Biochemist: The target is a bacterial DUF86 domain-containing protein: MSKNYTKQDSIILNLQRACEACIDLAMHIVAEQKFGLPQHSRDAFSLLEEHGVISSAVSKKMKAMVGFRNIAVHDYQQLNLGILQAIVEHHLDDFKQFTKAILDYAKKNS

The starting antibody Fv, with heavy (HC) and light (LC) chains each numbered sequentially, is: VH: QVQLQESGPGLVKPSETLSLTCSISGVSIDNELWSWIRQSPGKGLEWIGYIFYSGFALYNPSLKSRLTISVDTSKNQFSLKITSVTAADTAVYYCASIHLKRGTGLDYWGQGTPVTVSS VL: EIVLTQSPATLSVSPGGRASLSCRASQSIDNYLSWYQQKPGQAPRLVIYGASNRATDISPRFSGSRSGTDFNLTISRMQSGDFAVYFCQQSSGGSLTFGQGTKLEIK

Modelled complex:
């Protein structure tokens, strides 16, 4: 019981930080390029997709991971650590793909 | 009421692809894991794999090379394909739900659909 | 691969009696063990999750316990509806595996 809390807290914290960084990048580009006025973080990913900054595949994965982050934060006491870790680890590359798309866009439009 | 229902052909020829769909009603496919399980007289209950609506899937390592599980959120369905089937794939196939919030018991089960692999 | 070994293969119990079913894991799985009841022609039904928590609408006559890698399901005051096949299942590490089952039959 107690050992799982420390590892689980680290996994959740890393998920939160990755999601927040990607949301901040998305919001920054949307505001800088004047793509629109997002009401929620997921709107920012949709606006980036609509303007060709990220693919529909990347947009879908980012929105899903933000949704999963909300579940993990609110219900973490009851989550299976092995499943939580497997989902997070499988999607680590999605955050990297997003970051690369943002960097490629910024380089091209600088 | 939450209901899961398997559908697909009950007879599949060897070397062909087994294809099943699970239709979900009474609950959204979002934020849960959805699993396929099969049962045969020789092997008992065998976990095939599960999928999260994000597209993340985890498969039984012994079957992984022949498996695809996919989700269609617009139809509230998830599906199973097993390629290159043999007589060893003859079983009753179940779909079931896994609640992320509760220790990963398989809470809701379909009634099961028998699949026979035979010439 | 985590292997679950159930014993005995068959257990005969008189109505009103007490049954104790065993499931041993080949390595530590923490509390990530569930028990299922299956009657002929039916899908399995979740009875216990997290080693010791009863699923919704399961009688308090059902009790789960853990000692290390040894898990037990106990059914007291056996009723006609309790005679079935019981499976254990682990979910440690993300992958799922099942035990081979214990048939609980009328003595």
């Amino acid at each position: 019981m107690s050992k799982n809390y420390t590892k689980q807290d680290s996994i959740i914290l890393n998920l939160q930080r990755a999601c927040e960084a990607c949301i901040d990048l998305a919001m920054h580009i949307v505001a800088e390029q004047k793509f629109g006025l997002p009401q929620h973080s997921r709107d920012a990913f949709s606006l980036l997709e609509e303007h060709g900054v990220i693919s529909s595949a990347v947009s879908k994965k980012m929105k899903a991971m933000v949704g999963f982050r909300n579940i993990a934060v609110h219900d973490y006491q009851q989550l299976n650590l092995g499943i939580l870790q497997a989902i997070v680890e499988h999607h680590l590359d999605d955050f990297k793909q997003f970051t690369k798309a943002i960097l490629d866009y910024a380089k091209k439009n600088s | 009421q939450v209901q899961l229902q398997e559908s697909g052909p009950g007879l599949v020829k060897p070397s062909e692809t087994l294809s099943l769909t699970c239709s979900i009603s009474g609950v959204s496919i979002d934020n849960e894991l959805w699993s396929w399980i099969r049962q045969s007289p020789g092997k008992g209950l065998e976990w095939i794999g599960y999928i999260f609506y994000s597209g993340f899937a985890l498969y039984n390592p012994s079957l992984k090379s022949r498996l695809t599980i996919s989700v269609d959120t617009s139809k509230n369905q998830f599906s199973l394909k097993i390629t290159s089937v043999t007589a060893a794939d003859t079983a009753v196939y179940y779909c079931a739900s896994i609640h992320l919030k509760r220790g990963t018991g398989l809470d809701y089960w379909g009634q099961g659909t028998p699949v026979t692999v035979s010439s | 691969e985590i292997v679950l070994t159930q014993s005995p293969a068959t257990l005969s119990v008189s109505p009103g009696g007490r049954a104790s079913l065993s499931c041993r894991a080949s390595q530590s799985i923490d509390n990530y063990l569930s028990w299922y009841q299956q009657k002929p022609g039916q899908a399995p039904r979740l009875v216990i999750y997290g080693a010791s928590n009863r699923a919704t609408d399961i009688s308090p006559r059902f009790s789960g316990s853990r000692s290390g890698t040894d898990f037990n399901l106990t059914i007291s005051r056996m009723q006609s509806g309790d005679f079935a096949v019981y499976f254990c299942q682990q979910s440690s590490g993300g992958s799922l595996t099942f035990g081979q089952g214990t048939k609980l039959e009328i003595k």

Structural biologist: All structures and outcomes here are computed predictions, not laboratory measurements.

Biochemist: What does the first step, HC Y50L with LC Y32H, do?

Structural biologist: It is predicted to be strongly deleterious. HC Tyr50 originally rests against target Ile83, while LC Tyr32 touches target Asn80 and hydrogen-bonds to the Leu81 backbone. Shorter replacements may not reach, but the variant cannot be placed reliably.

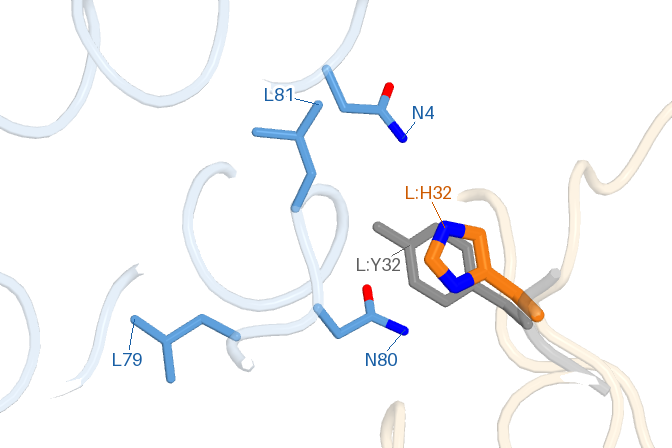
LC Y32H overlaid on the earlier pose near target Asn80 and Leu81, with old side chains gray, new ones orange and target residues blue. In every panel, a dashed line is a polar contact in that particular model; the description keeps to bonds found in a majority of the models.

Biochemist: And HC S54D and F56Y with LC Y32V?

Structural biologist: Strongly deleterious in the prediction, with no dependable pose. The mutations disturb three contacts together: HC Ser54's hydrogen bond to target His91, HC Phe56's packing against target Ala86, Ile87, His90 and His91, and LC Tyr32's backbone hydrogen bond.

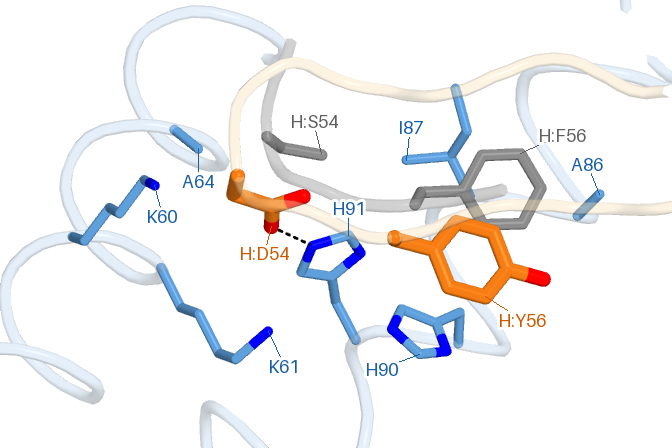
HC S54D and F56Y near target Ile87, His90 and His91.

Biochemist: What about HC F52V, Y53L and T104L?

Structural biologist: These are predicted to be strongly deleterious, leaving the pose uncertain. Valine probably cannot cover target Phe68 and Ile87 as HC Phe52 does, and leucine lacks HC Thr104's hydroxyl for bonding to target Asn80. HC Tyr53 only grazes the target.

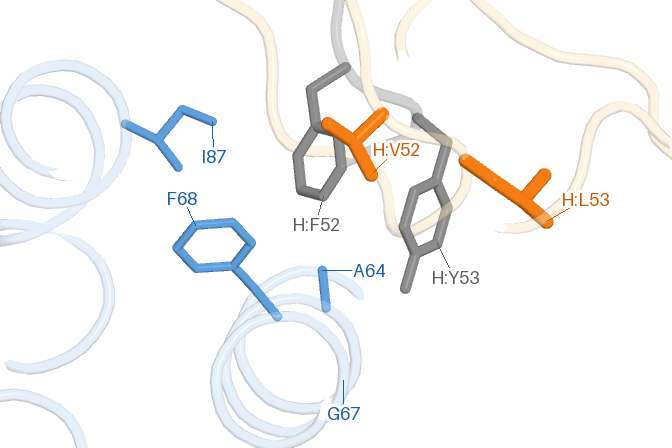
HC F52V and Y53L near target Ala64, Phe68 and Ile87.

Biochemist: Suppose HC F56Y is paired with K101Y?

Structural biologist: The prediction is strongly deleterious, without a trustworthy pose. Tyrosine cannot keep HC Lys101's salt bridge to target Asp75, and it adds a hydroxyl to the nonpolar ring at HC 56. Either could matter.

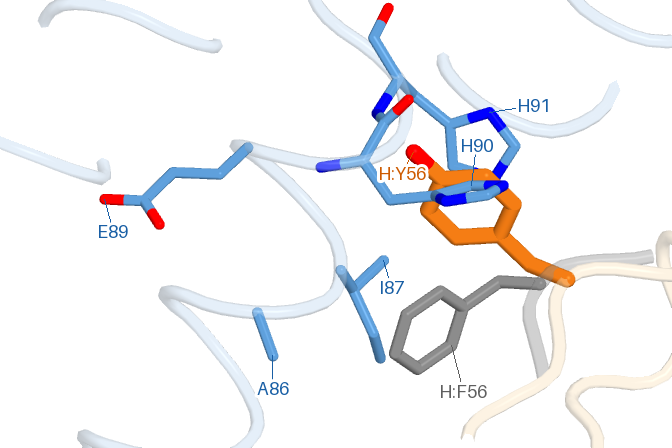
HC F56Y overlaid on the earlier pose near target Ile87 and His91.

Biochemist: How do HC T104S and LC S91G fare?

Structural biologist: They are predicted to be neutral. Both side-chain hydrogen bonds to target Asn80 disappear, and HC 104 loosens against target Ile83, while LC Gly91 retains the backbone bond. Those side-chain bonds appear dispensable.

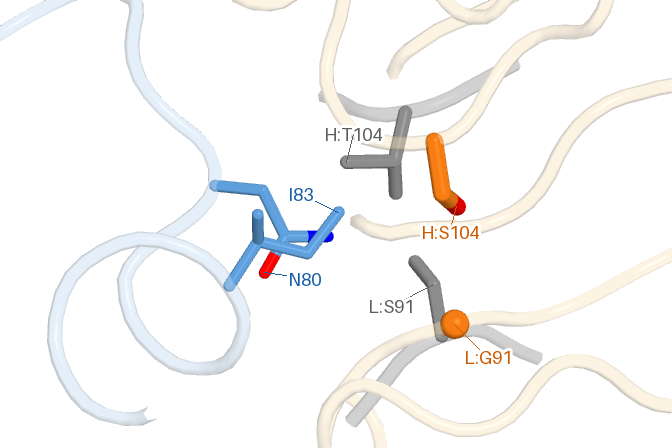
HC T104S and LC S91G beside target Asn80 and Ile83.

Biochemist: And HC L33K and F52I with LC G93K?

Structural biologist: That set is predicted to be strongly deleterious, with no reliable placement. A charge replaces HC Leu33, which lies against hydrophobic target Ile83, and HC 52 loses its ring. LC Gly93 originally just brushes target Gly82.

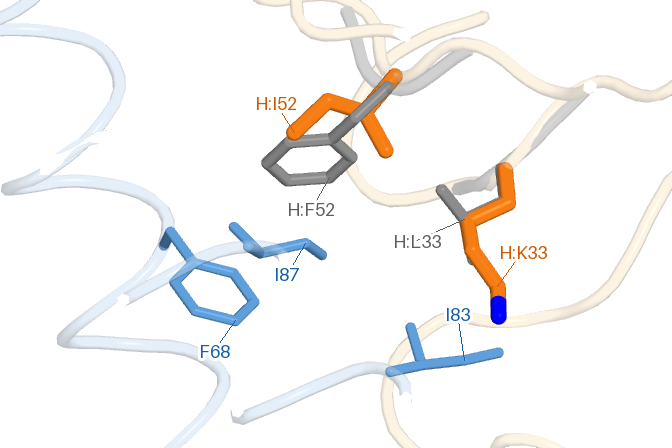
HC L33K and F52I overlaid on the earlier pose near target Phe68, Ile83 and Ile87.

Biochemist: What happens with HC S54Y and LC S91H?

Structural biologist: The pair is predicted to be deleterious. The original serines hydrogen-bond to target His91 and Asn80, respectively. Rings might crowd those sites, though the new pose is too uncertain to tell.

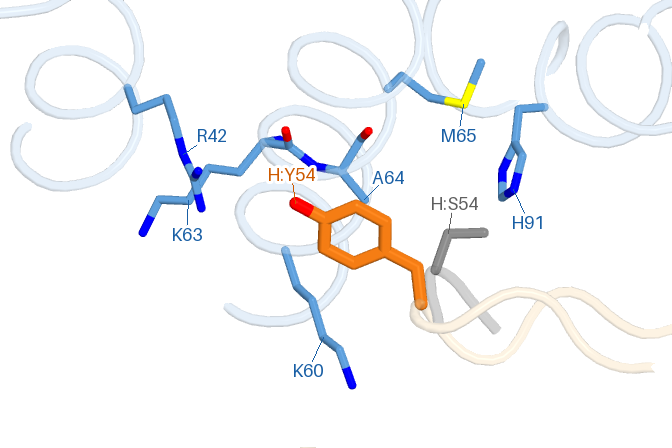
HC S54Y overlaid on the earlier pose near target Ala64 and His91.

Biochemist: And HC F56L with I98Y?

Structural biologist: This step is predicted to be beneficial and becomes the best design so far. The pose shifts: HC Leu56 leaves target Ala86 and His90 to nestle among Ala64, Met65, Phe68, Ile87 and His91, a largely nonpolar patch suited to leucine. HC Tyr98 reaches target Ile83 and hydrogen-bonds to Asn80, where isoleucine made no lasting contact. HC Ser54 switches its bond from target His91 to the Ala64 backbone. Either mutation could drive the gain.

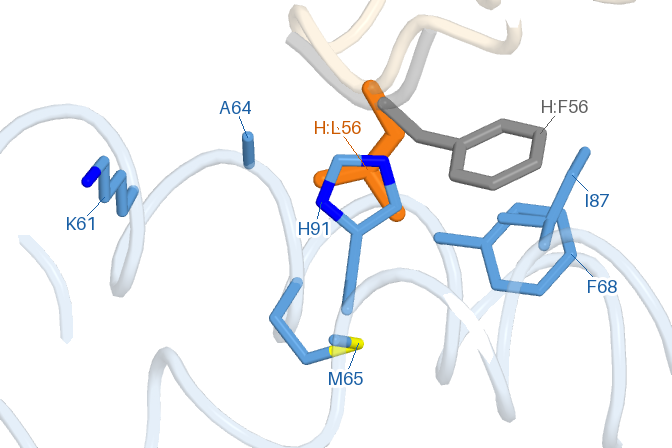
HC F56L near target Met65, Phe68 and Ile87, with the old binder overlaid on the new pose.

Biochemist: Building on that, what about HC Y50P and L56Y?

Structural biologist: They are predicted to be strongly deleterious, and no convincing pose emerges. Proline removes the HC Tyr50 ring from target Ile83 and Ile87 and may distort the backbone, while tyrosine may fit leucine's new site poorly.

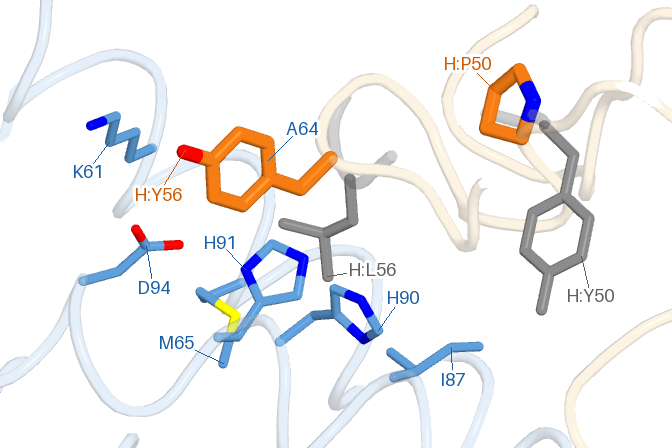
HC Y50P and L56Y near target Met65, Ile87 and His91.

Biochemist: And HC G55F with LC G93I?

Structural biologist: Deleterious, by prediction. HC Phe55 reaches target Lys60 and HC Tyr53 gains packing, but HC Ser54 loses its hold on target Ala64. LC 93 stays peripheral. Replacing glycine may strain the CDR-H2 loop.

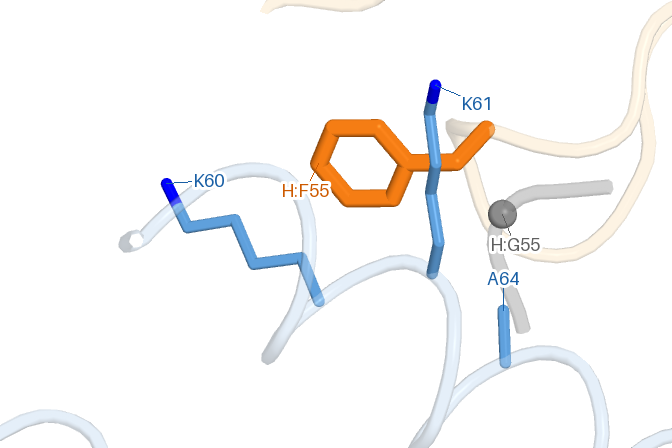
HC G55F near target Lys60 and Ala64.

Biochemist: What of HC Y53K and G103S with LC G93T?

Structural biologist: The effect is predicted to be neutral. HC 53 and 103 lose only glancing contacts with target Ile71 and Gln78, and LC 93 still skims target Gly82 and Ala86. None is carried forward.

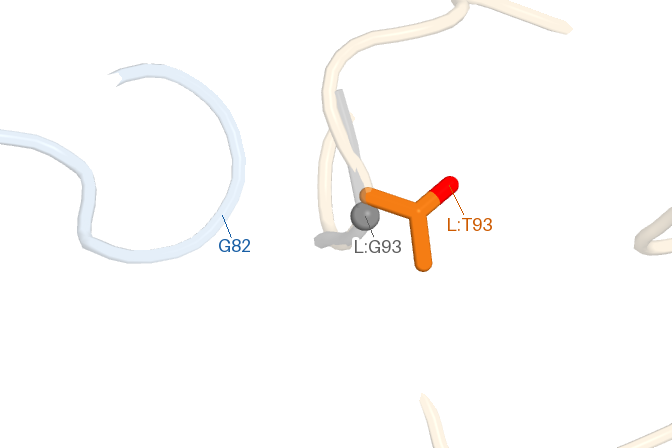
LC G93T beside target Gly82.

Biochemist: Then HC N31F and Y98E with LC G94P?

Structural biologist: These are predicted to be strongly deleterious, with the pose unresolved. Glutamate puts a charge where HC Tyr98 covers target Ile83. HC Asn31 and LC Gly94 make little contact, although proline could reshape CDR-L3.

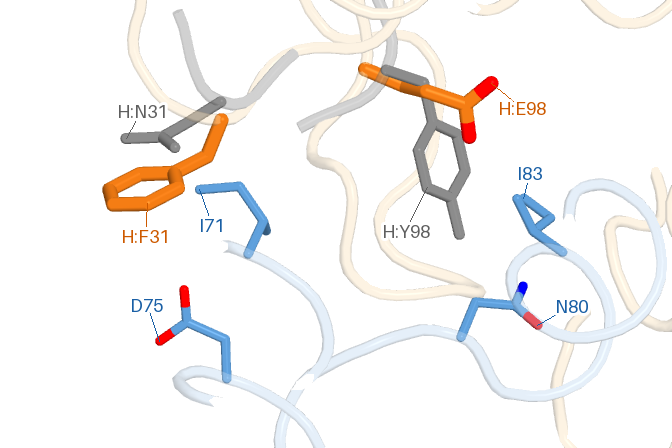
HC N31F and Y98E overlaid on the earlier pose near target Ile71, Asn80 and Ile83.

Biochemist: How about HC S54E with LC G93T?

Structural biologist: This is predicted to be strongly beneficial, giving a new best design so far. HC 54 trades target Ala64 and Gly67 for packing against Lys60, and HC Phe52 picks up target Ala64. Opposite charges may help, although no salt bridge is modelled. LC Thr93 remains marginal, so glutamate is the likelier contributor, but it is not isolated.

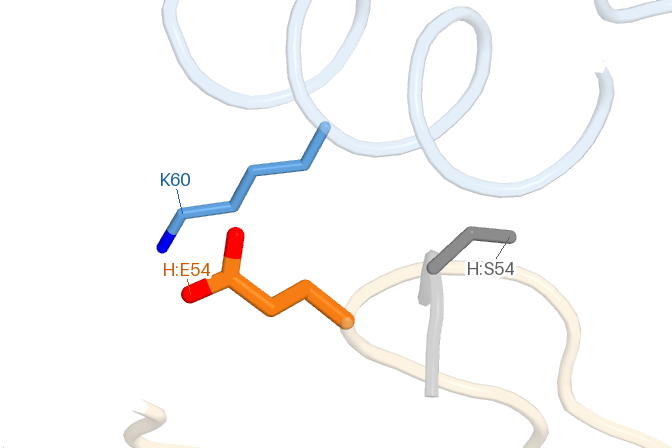
HC S54E beside target Lys60, with the old binder overlaid on the new pose.

Biochemist: From there, HC E54G and L56Y with LC T93G?

Structural biologist: The prediction is strongly deleterious. HC Gly54 hardly reaches target Lys60. HC Tyr56 gains hydrogen bonds to target Asp94 and the Lys61 backbone but abandons Phe68 and Ile87, suggesting that new polar bonds do not repay the lost packing. LC 93's contacts are unchanged.

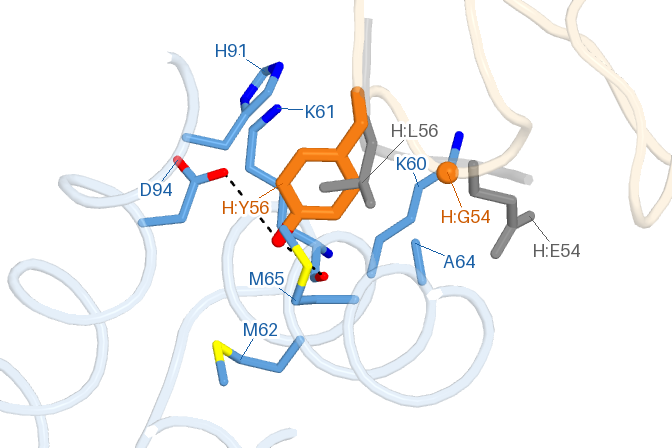
HC E54G and L56Y near target Lys60, Lys61 and Asp94.

Biochemist: And HC I29L and A57D with LC S95L?

Structural biologist: Predicted to be beneficial, so all three join the best design so far. HC Asp57 keeps alanine's backbone hydrogen bond to target His91 and adds one through its side chain. That plausibly helps, though the two leucines, without steady target contact, could act indirectly. Meanwhile HC Tyr98 loses its bond to target Asn80, and HC Leu100 leaves target Leu79.

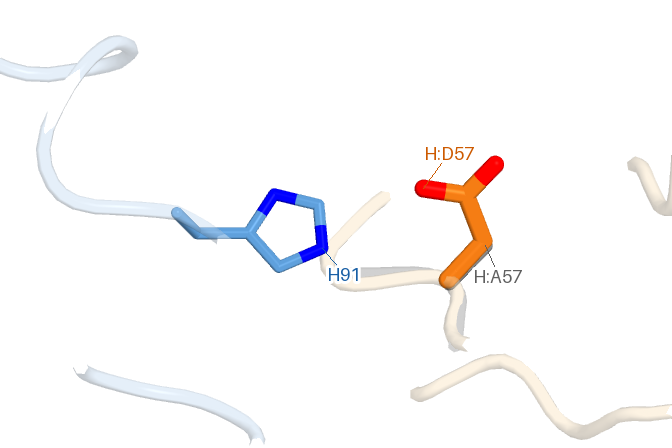
HC A57D beside target His91.

Biochemist: What do HC Y50K and Y53K do?

Structural biologist: They are predicted to be strongly deleterious. HC 50 loses its packing on target Ile87, despite HC Lys53 gaining target Ala64 and HC Leu58 gaining target Ala86 and Ile87. Since Y53K was tolerated in an earlier combination, losing Tyr50 is the likelier cause.

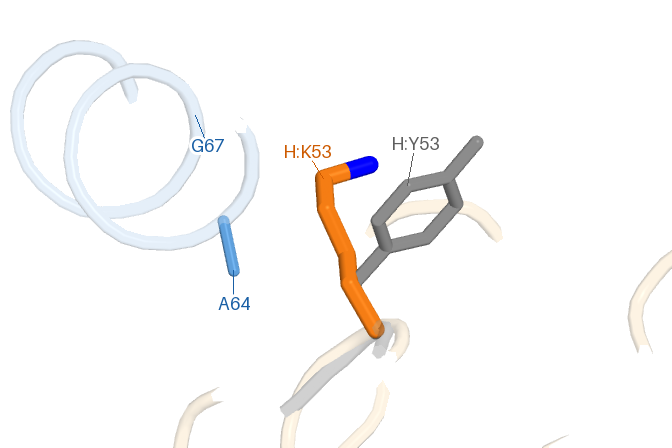
HC Y53K near target Ala64 and Gly67.

Biochemist: And LC Y32N with S92N?

Structural biologist: These are predicted to be neutral and are not kept. LC Asn32 hydrogen-bonds to target Asn80, perhaps offsetting tyrosine's lost packing and Leu81 bond. LC 92 still only skirts target Gly82.

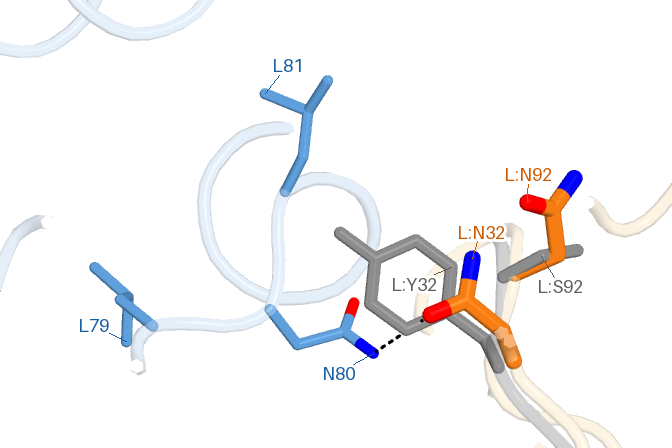
LC Y32N and S92N near target Asn80 and Leu81.

Biochemist: What about HC L58V and L100I?

Structural biologist: The predicted effect is neutral. HC Val58 adds target Ile87 to its His90 contact, while HC Ile100 keeps target Ile71 but loses Phe68. HC Tyr98 regains its bond to target Asn80. Gains and losses seem to balance.

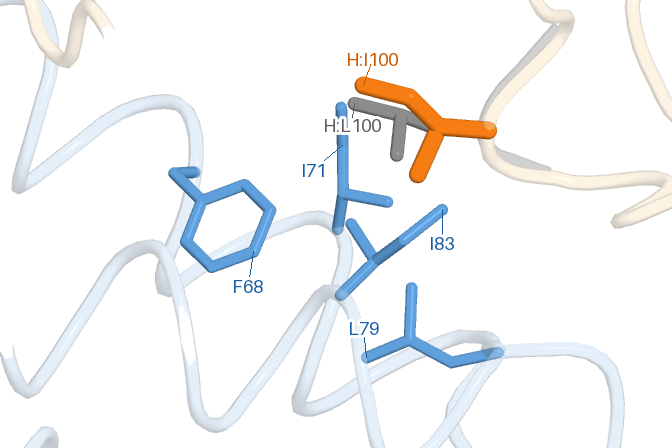
HC L100I near target Phe68 and Ile71.

Biochemist: Which design is best overall?

Structural biologist: The one with HC I29L, S54E, F56L, A57D and I98Y plus LC G93T and S95L, predicted to be far better than the start: VH: QVQLQESGPGLVKPSETLSLTCSISGVSLDNELWSWIRQSPGKGLEWIGYIFYEGLDLYNPSLKSRLTISVDTSKNQFSLKITSVTAADTAVYYCASYHLKRGTGLDYWGQGTPVTVSS VL: EIVLTQSPATLSVSPGGRASLSCRASQSIDNYLSWYQQKPGQAPRLVIYGASNRATDISPRFSGSRSGTDFNLTISRMQSGDFAVYFCQQSSTGLLTFGQGTKLEIK

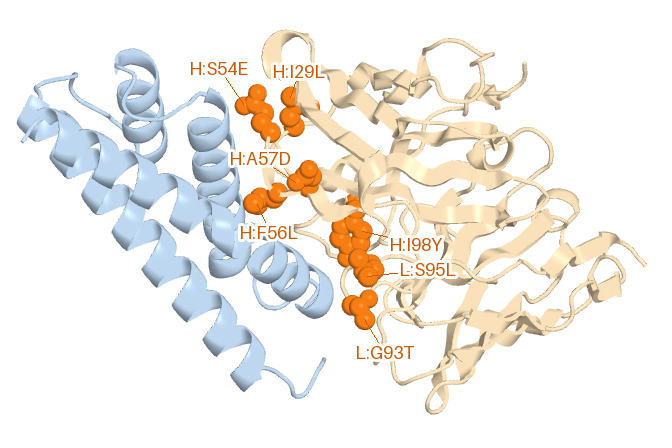
The final complex, with the target pale blue, the binder pale orange and mutated side chains as orange spheres.

Biochemist: So what does this target want from a binder?

Structural biologist: The predictions favor hydrophobic coverage of its helices: HC Leu33 and Tyr98 on target Ile83, HC Tyr50 on target Ile87, HC Phe52 and Leu100 on target Phe68 and Ile71, and HC Leu56 on the patch around target Met65. Around that, they favor acidic side chains at HC 54 and 57, facing target Lys60 and His91, and retain HC Lys101 near target Asp75. Target Asn80 accepts varied polar partners, including the LC 91 backbone and either tyrosine or asparagine at LC 32.

They disfavor replacing the rings at HC 50 and 52, placing tyrosine at HC 56, putting charges against target Ile83 or Ile87, and adding bulk at HC 55. Because mutations always come in combinations, each single-position preference remains an inference.